Biochemist: The target is a halobacterial output domain-containing protein from Natrialbaceae: MNTLINADDSSTAVTSAITADWDADTENTPVYAIVFAVAEAEGVDPVDLPPLYETIDPEALNDLLSSRDDSTVATVEFEYAGYAVTVSGEGTVTVRSDSP

The starting antibody Fv, numbered sequentially along each of its heavy (HC) and light (LC) chains, is: VH: QVQLQQSGPRLVRPSQTLSLTCAISGDSRNPFFYAWSWIRQSPSRGLEWLGRTQYSSEWYNYYAVSVKSRITVNPDTSRNQFTLQLNSVTPEDTALYYCARSDIILQSPDALEYWGQGTLVTVSS VL: QSALTQPASVSGSPGQSITISCTGTSSDVGKLEKVSWYQQHPDKAPKVLLYDADYRLSGVSSRFSGSKSGNTASLTISGLQAEDQADYHCSSLDDDKNLVFGGGTKLTVL

Here is the predicted structure of the unmutated complex.
Amino acid sequence: MNTLINADDSSTAVTSAITADWDADTENTPVYAIVFAVAEAEGVDPVDLPPLYETIDPEALNDLLSSRDDSTVATVEFEYAGYAVTVSGEGTVTVRSDSP
Amino acid sequence: QVQLQQSGPRLVRPSQTLSLTCAISGDSRNPFFYAWSWIRQSPSRGLEWLGRTQYSSEWYNYYAVSVKSRITVNPDTSRNQFTLQLNSVTPEDTALYYCARSDIILQSPDALEYWGQGTLVTVSS
Amino acid sequence: QSALTQPASVSGSPGQSITISCTGTSSDVGKLEKVSWYQQHPDKAPKVLLYDADYRLSGVSSRFSGSKSGNTASLTISGLQAEDQADYHCSSLDDDKNLVFGGGTKLTVL
């Protein structure tokens, strides 16, 4: 899987990150947004992915990103199901293919 | 807060079909994130899982061997409900029936996190 | 007879630790796939405490912990309290992904 992407994505349609939004005020919490974005990247139903809790504590991640009143958390990064996942406190999830 | 509200008859005659409904309220999450189970409990058999339905590209049913010839679990996502039908009941089907929901995306189908209030069903003439 | 065997009863004193076992006795449940533990007080629905053997649900006291080795899973309750007096049930998935419950264990707090 090629993880290299164009530095200037405006010039080409490259195999790039899948992006999704999360919103603390709705049921689209960070953990659901992550699982659905990775499922989209892998081309499977979310139930066919490895459970997220095997990688990172979902409740802790939700609490960290959703409960901060003075949130200065810029990003959280981790690997899940072979993908590089970046989650911002500003409401985005980015999923990129991870290359060993 | 998620609540599961059960409804259905409390008395059913032998050989008839037992039908129970479980309605979900207080949660607007996508119903495809969950497995929807029925469980019963009696003094002689303890807790007995009967079956569940869950979605993976289509609805799949899993049924306990002891009842699989007689049971149907049906989702009704437009009404935010799911139902149990148990055919050809006998007095041995007398039990306290529960519906339950598990999160199959973040947890597992056996993690029955939310339960209905229970319905005591008596099968008798 | 249940394919998951639990002791019928266990007892302990406040402040002690107790362990409840759950053993798979047949080939299709002896793998103990996706073990869960439930607490049930009288006249109440069961409440799930743990799933996947040792993963504690949000809001469940850290006094509850689980483990699995071979064909046996264990629930340990540390710092035993009077409100822990209840029935405890284990469950597992069999080879067909059907859920199977153990026979249950009555915990008495002395």

Structural biologist: Every structure and every effect on binding discussed here comes from computation rather than measurement.

Biochemist: The first step is LC Asp52→Tyr in CDR-L2. The starting design has no reliable pose, so the aspartate's contacts are unknown. Can I order this mutation without worrying about losing binding?

Structural biologist: Yes, binding is predicted to hold steady. The tyrosine is modelled against target Pro51 and Tyr53, with a backbone hydrogen bond to the latter, but this brings no clear advantage. The starting design stays as the reference, the best so far, on which each mutation is made and judged.

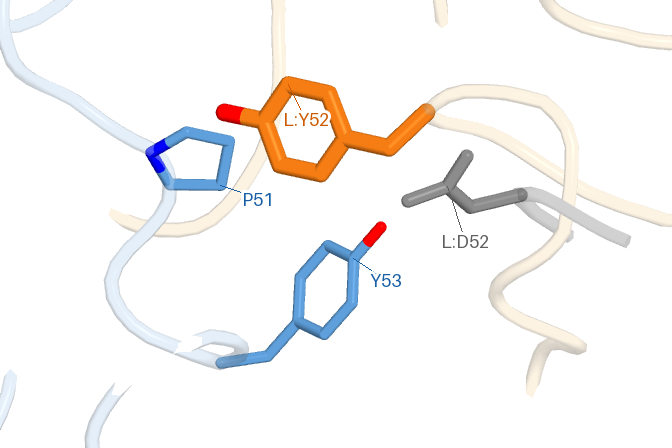
LC Asp52→Tyr beside target Pro51 and Tyr53, with the old side chain gray, the new one orange and target residues blue. These views use one predicted model apiece and draw its polar contacts as dashes; the discussion ignores those that don't recur across predictions.

Biochemist: HC Ser56 in CDR-H2 has no known partners either. If the binder carried HC Ser56→Gly, would binding get stronger?

Structural biologist: No, predicted binding stays about the same. Removing the side chain leaves the pose unresolved, and we keep serine.

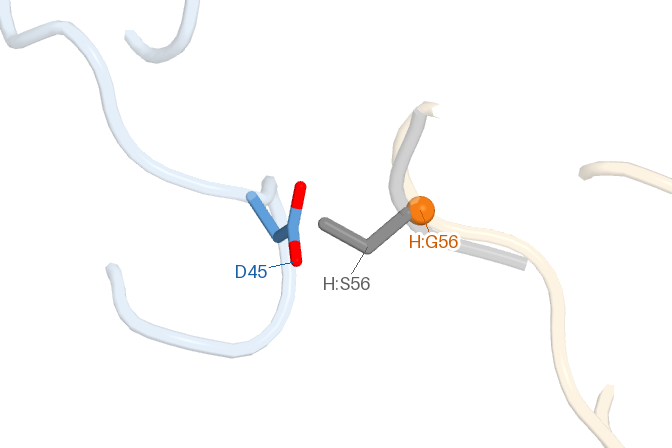
HC Ser56→Gly near target Asp45, with the old binder laid onto the new pose.

Biochemist: Is HC Asp103→Met, at an equally unplaced CDR-H3 residue, expected to increase affinity?

Structural biologist: No, a decrease is expected, so aspartate stays. With no trustworthy pose before or after, contacts cannot explain why trading its charge for a hydrophobic chain hurts.

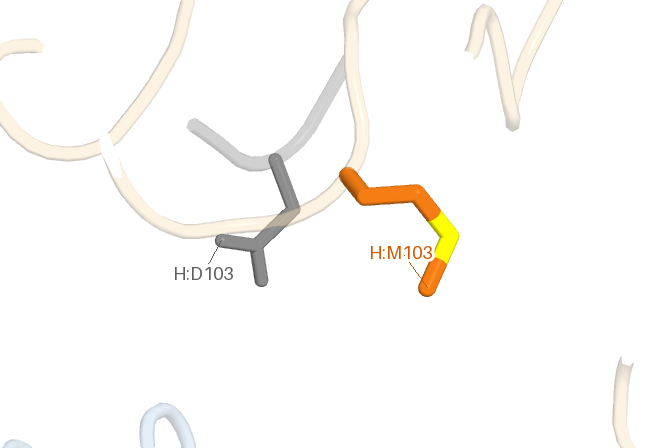
HC Asp103→Met, with the old binder laid onto the new pose.

Biochemist: Further along CDR-H3, HC Gln107 also lacks assignable contacts. Can I order HC Gln107→Tyr without risking binding?

Structural biologist: Yes, predicted binding improves greatly. A well-defined pose appears, with the tyrosine against target Tyr53 and Pro58. Its ring probably suits these aromatic and nonpolar surfaces better than a flexible, polar glutamine does. This becomes the reference.

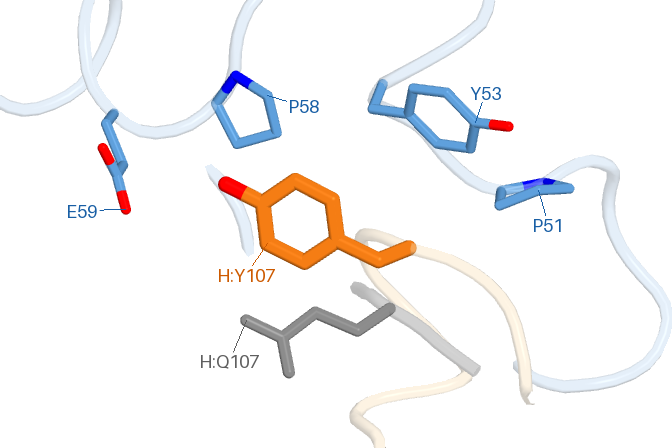
HC Gln107→Tyr with target Pro51, Tyr53, Pro58 and Glu59.

Biochemist: In that pose, HC Ile105 of the same loop rests on target Tyr32, Val35, Pro46 and Val47, and shares a backbone-to-backbone hydrogen bond with Leu52. Would HC Ile105→Leu strengthen binding?

Structural biologist: Yes, it is predicted to. Leucine keeps all those interactions and also reaches target Phe36. Branching further from the backbone probably lets it fit this hydrophobic patch better. The reference now carries both mutations.

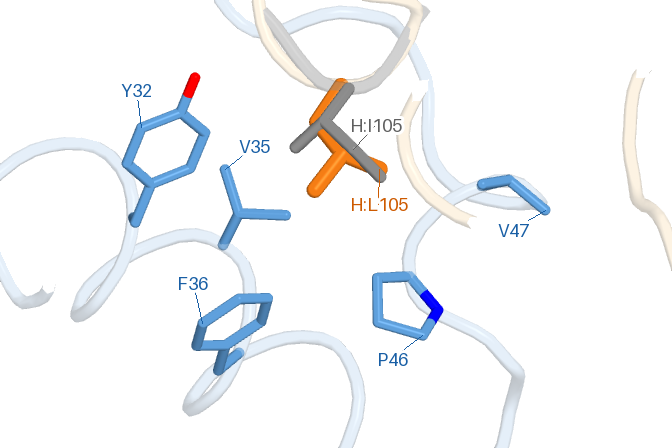
HC Ile105→Leu with target Tyr32, Val35, Phe36, Pro46 and Val47.

Biochemist: Its neighbour HC Ile104 lies against target Val47. Is HC Ile104→Leu expected to increase affinity?

Structural biologist: Yes, an increase is expected, and it joins the reference. Leucine still meets Val47. Elsewhere, HC Tyr107 gains a hydrogen bond to target Glu59 but loses its packing with target Tyr53. The backbone hydrogen bond between HC Leu106 and target Leu52 goes, as does the hydrogen bond from LC Tyr55 to target Asp57. The loop may settle more comfortably, though this mixed exchange does not clearly explain the gain.

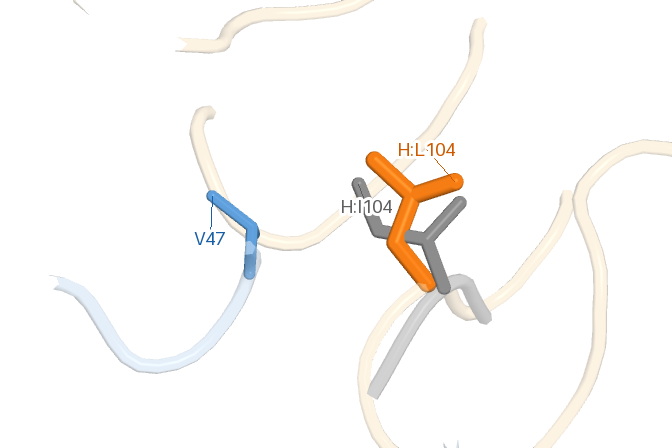
HC Ile104→Leu beside target Val47.

Biochemist: LC Leu57 in CDR-L2 makes no consistent contact with the target. Can I order LC Leu57→Pro without losing binding?

Structural biologist: Yes, binding is expected to hold. Proline just grazes target Glu59. HC Tyr107 returns to target Tyr53 as LC Tyr51 leaves it, and LC Tyr55 packs against and hydrogen-bonds to target Asp57. These changes apparently add up to little, so the reference stands.

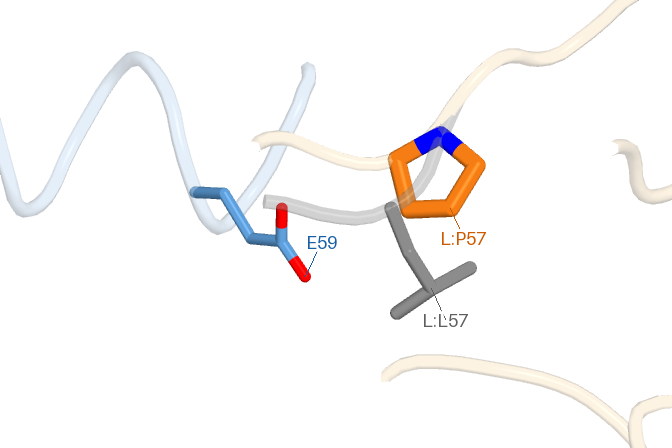
LC Leu57→Pro beside target Glu59.

Biochemist: HC Tyr34 in CDR-H1 only brushes target Tyr32. If the binder carried HC Tyr34→Arg, would it bind more strongly?

Structural biologist: No, predicted binding weakens sharply. Arginine forms a salt bridge with target Glu27, but the pose shifts, and HC Arg29 loses its hold on target Glu27 and Tyr32. New contacts from HC Ser28 to target Glu27, and from HC Ser56 to target Asp45 and Val47, do not compensate. The new arginine may displace a more useful one, or the ring may have supported the loop. We keep tyrosine.

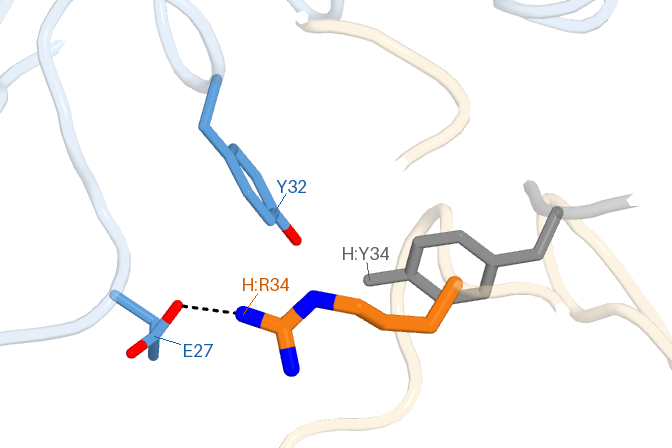
HC Tyr34→Arg with target Glu27 and Tyr32.

Biochemist: HC Tyr55 in CDR-H2 makes only glancing contact with target Val47. Is HC Tyr55→Ala expected to raise affinity?

Structural biologist: No, a decrease is expected. Alanine is just as marginal to Val47, and the backbone of LC Ser58 gains a hydrogen bond to target Glu59, so the contacts do not account for the loss. Perhaps the ring braces nearby binder loops. Tyrosine stays.

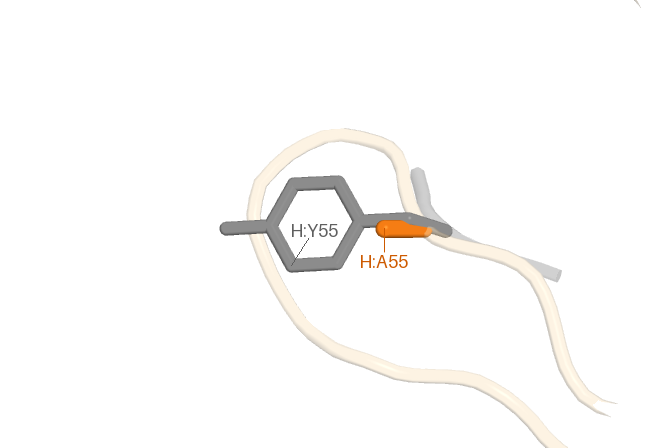
Close-up of HC Tyr55→Ala.

Biochemist: HC Phe32 in CDR-H1 also skims target Val47. Can I order HC Phe32→Glu without worrying about binding?

Structural biologist: Yes, little change is predicted. Glutamate likewise skims Val47. HC Tyr107 regains target Tyr53 and LC Tyr55 its hydrogen bond to target Asp57, while HC Asp103 loses its packing with target Tyr32. The position seems peripheral enough to accept a charge, but the reference is unchanged.

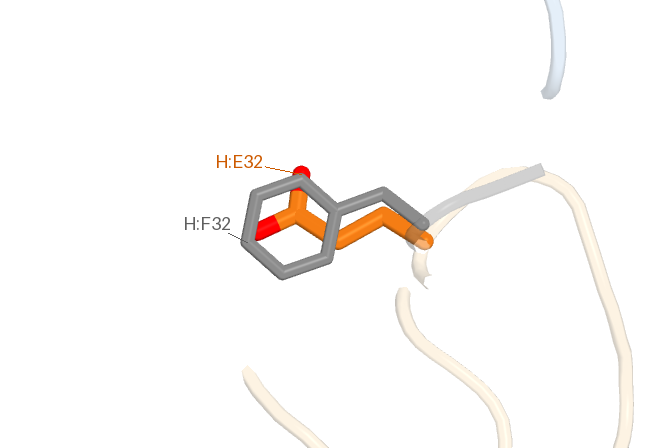
Close-up of HC Phe32→Glu.

Biochemist: LC Lys34 in CDR-L1 hydrogen-bonds to target Tyr53 and forms a salt bridge with Glu54. Would LC Lys34→Tyr make binding stronger?

Structural biologist: No, computed binding stays about the same. Tyrosine hardly reaches either residue, while HC Ser108 comes to rest on target Tyr53. That contact may compensate, or the lysine's polar bonds may be worth little in competition with water. We retain lysine.

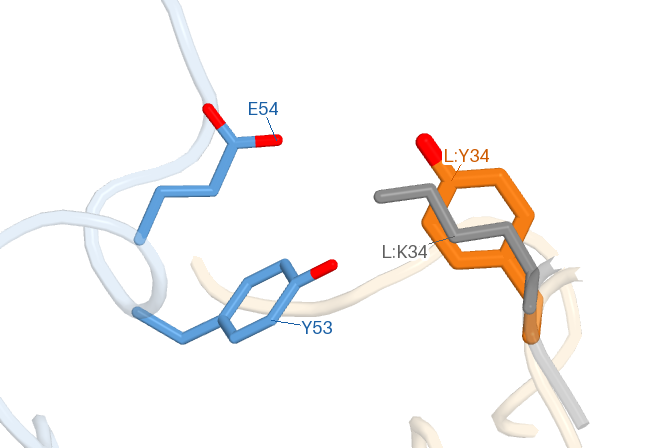
LC Lys34→Tyr with target Tyr53 and Glu54.

Biochemist: LC Tyr55 in CDR-L2 leans on target Tyr53. Is LC Tyr55→Phe expected to increase affinity?

Structural biologist: No, essentially no change is expected. Phenylalanine keeps that contact and also meets target Asp57, which suggests the hydroxyl is dispensable. The reference keeps tyrosine.

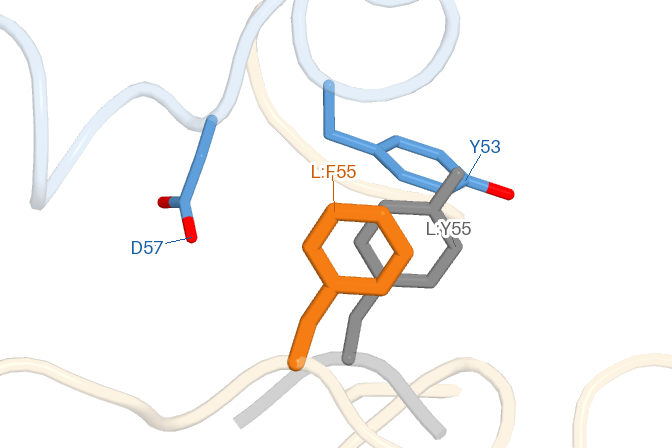
LC Tyr55→Phe with target Tyr53 and Asp57.

Biochemist: Back in CDR-H3, HC Tyr107 sits against target Pro58 and hydrogen-bonds to Glu59. Can I order HC Tyr107→Pro without losing binding?

Structural biologist: No, a large drop is predicted, and the pose becomes uncertain. Proline lacks the aromatic ring and hydroxyl, and it constrains the backbone. Since glutamine also fares poorly here, the ring probably matters. Tyrosine remains.

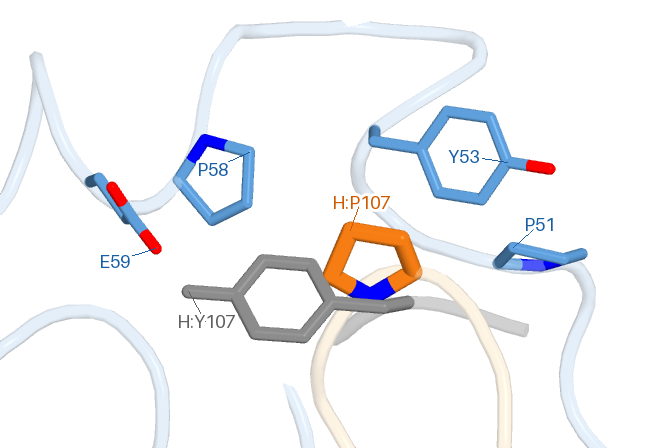
HC Tyr107→Pro with target Pro51, Tyr53, Pro58 and Glu59.

Biochemist: Next door, HC Leu106 nestles against target Val31, Tyr32 and Leu52, with a backbone-to-backbone hydrogen bond to Tyr53. If the binder carried HC Leu106→His, would binding get stronger?

Structural biologist: No, it is predicted to be far weaker, and the binder can no longer be placed reliably. A flat, polar imidazole is probably a poor match for this hydrophobic surface. We keep leucine.

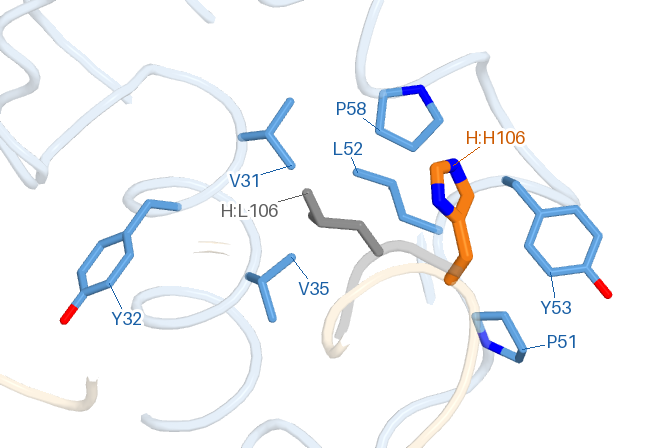
HC Leu106→His among target residues including Val31, Tyr32, Leu52 and Tyr53.

Biochemist: HC Arg29 in CDR-H1 lies along target Glu27 and Tyr32 and hydrogen-bonds to the Glu27 backbone. Is HC Arg29→Ile expected to increase affinity?

Structural biologist: No, a large decrease is expected. Isoleucine finds no lasting partner, and hydrogen bonds from HC Ser28 to target Glu27 and from HC Ser56 to target Asp48 disappear. New packing of HC Phe32 with target Tyr32, and HC Phe33 with target Val47, cannot make up for this. Arginine's reach and hydrogen-bonding tip probably secure this edge of the interface, and it stays.

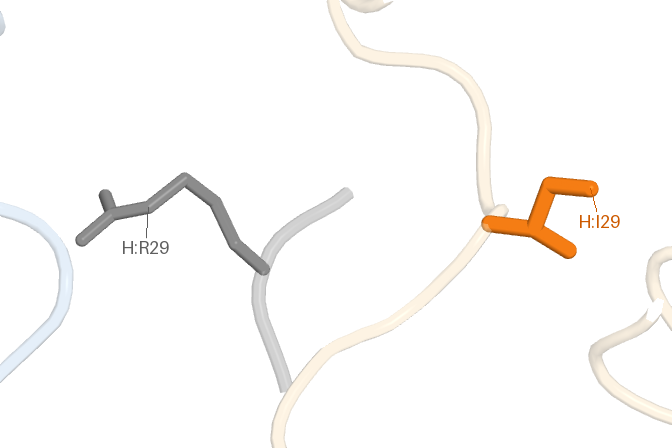
HC Arg29→Ile, with the old binder laid onto the new pose.

Biochemist: HC Leu105 in CDR-H3 contacts target Tyr32, Val35, Phe36, Pro46 and Val47, and pairs its backbone with Leu52. Can I order HC Leu105→Glu without risking binding?

Structural biologist: No, predicted binding falls steeply, and no dependable pose remains. Burying a carboxylate in a patch that accepts isoleucine and prefers leucine is probably too costly. The reference stands.

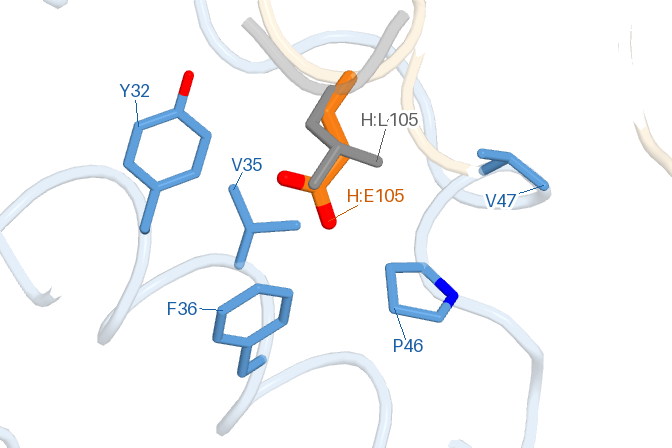
HC Leu105→Glu laid onto the earlier design's pose, with target Tyr32, Val35, Phe36, Pro46 and Val47.

Biochemist: Which design comes out best overall?

Structural biologist: The one carrying HC Ile104→Leu + Ile105→Leu + Gln107→Tyr. It has a confidently modelled interface and is predicted to bind far better than the start. Its sequence is: VH: QVQLQQSGPRLVRPSQTLSLTCAISGDSRNPFFYAWSWIRQSPSRGLEWLGRTQYSSEWYNYYAVSVKSRITVNPDTSRNQFTLQLNSVTPEDTALYYCARSDLLLYSPDALEYWGQGTLVTVSS VL: QSALTQPASVSGSPGQSITISCTGTSSDVGKLEKVSWYQQHPDKAPKVLLYDADYRLSGVSSRFSGSKSGNTASLTISGLQAEDQADYHCSSLDDDKNLVFGGGTKLTVL

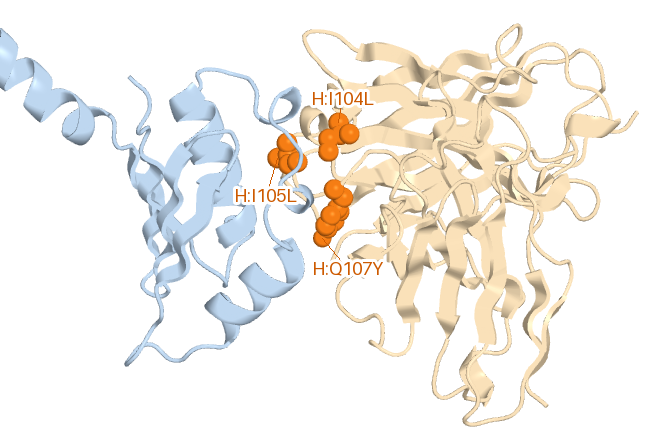
The whole final complex, with the target pale blue, the binder pale orange and the side chains that differ from the start as orange spheres.

Biochemist: So what does this target want from a binder?

Structural biologist: The predictions favor a hydrophobic CDR-H3 whose backbone pairs with target Leu52 and Tyr53. Leucine is preferred to isoleucine at HC 104, against target Val47, and at HC 105, in the patch around target Tyr32, Val35 and Phe36. HC Leu106 covers target Val31, Tyr32 and Leu52, while HC Tyr107 offers a ring to target Pro58 and a hydrogen bond to Glu59.

Around that core, they favor HC Arg29 reaching target Glu27 and Tyr32, and HC Asp103, which hydrogen-bonds to target Tyr32 in the final model. They also favor keeping HC Tyr34 and HC Tyr55, despite their faint contacts. The light chain gathers around target Tyr53 and tolerates each mutation tried, without benefit.

They argue against charge or polarity at HC 105 and 106, proline at HC 107, a short hydrophobic residue at HC 29, and arginine at HC 34, whose new salt bridge comes with a shifted pose and the loss of existing contacts.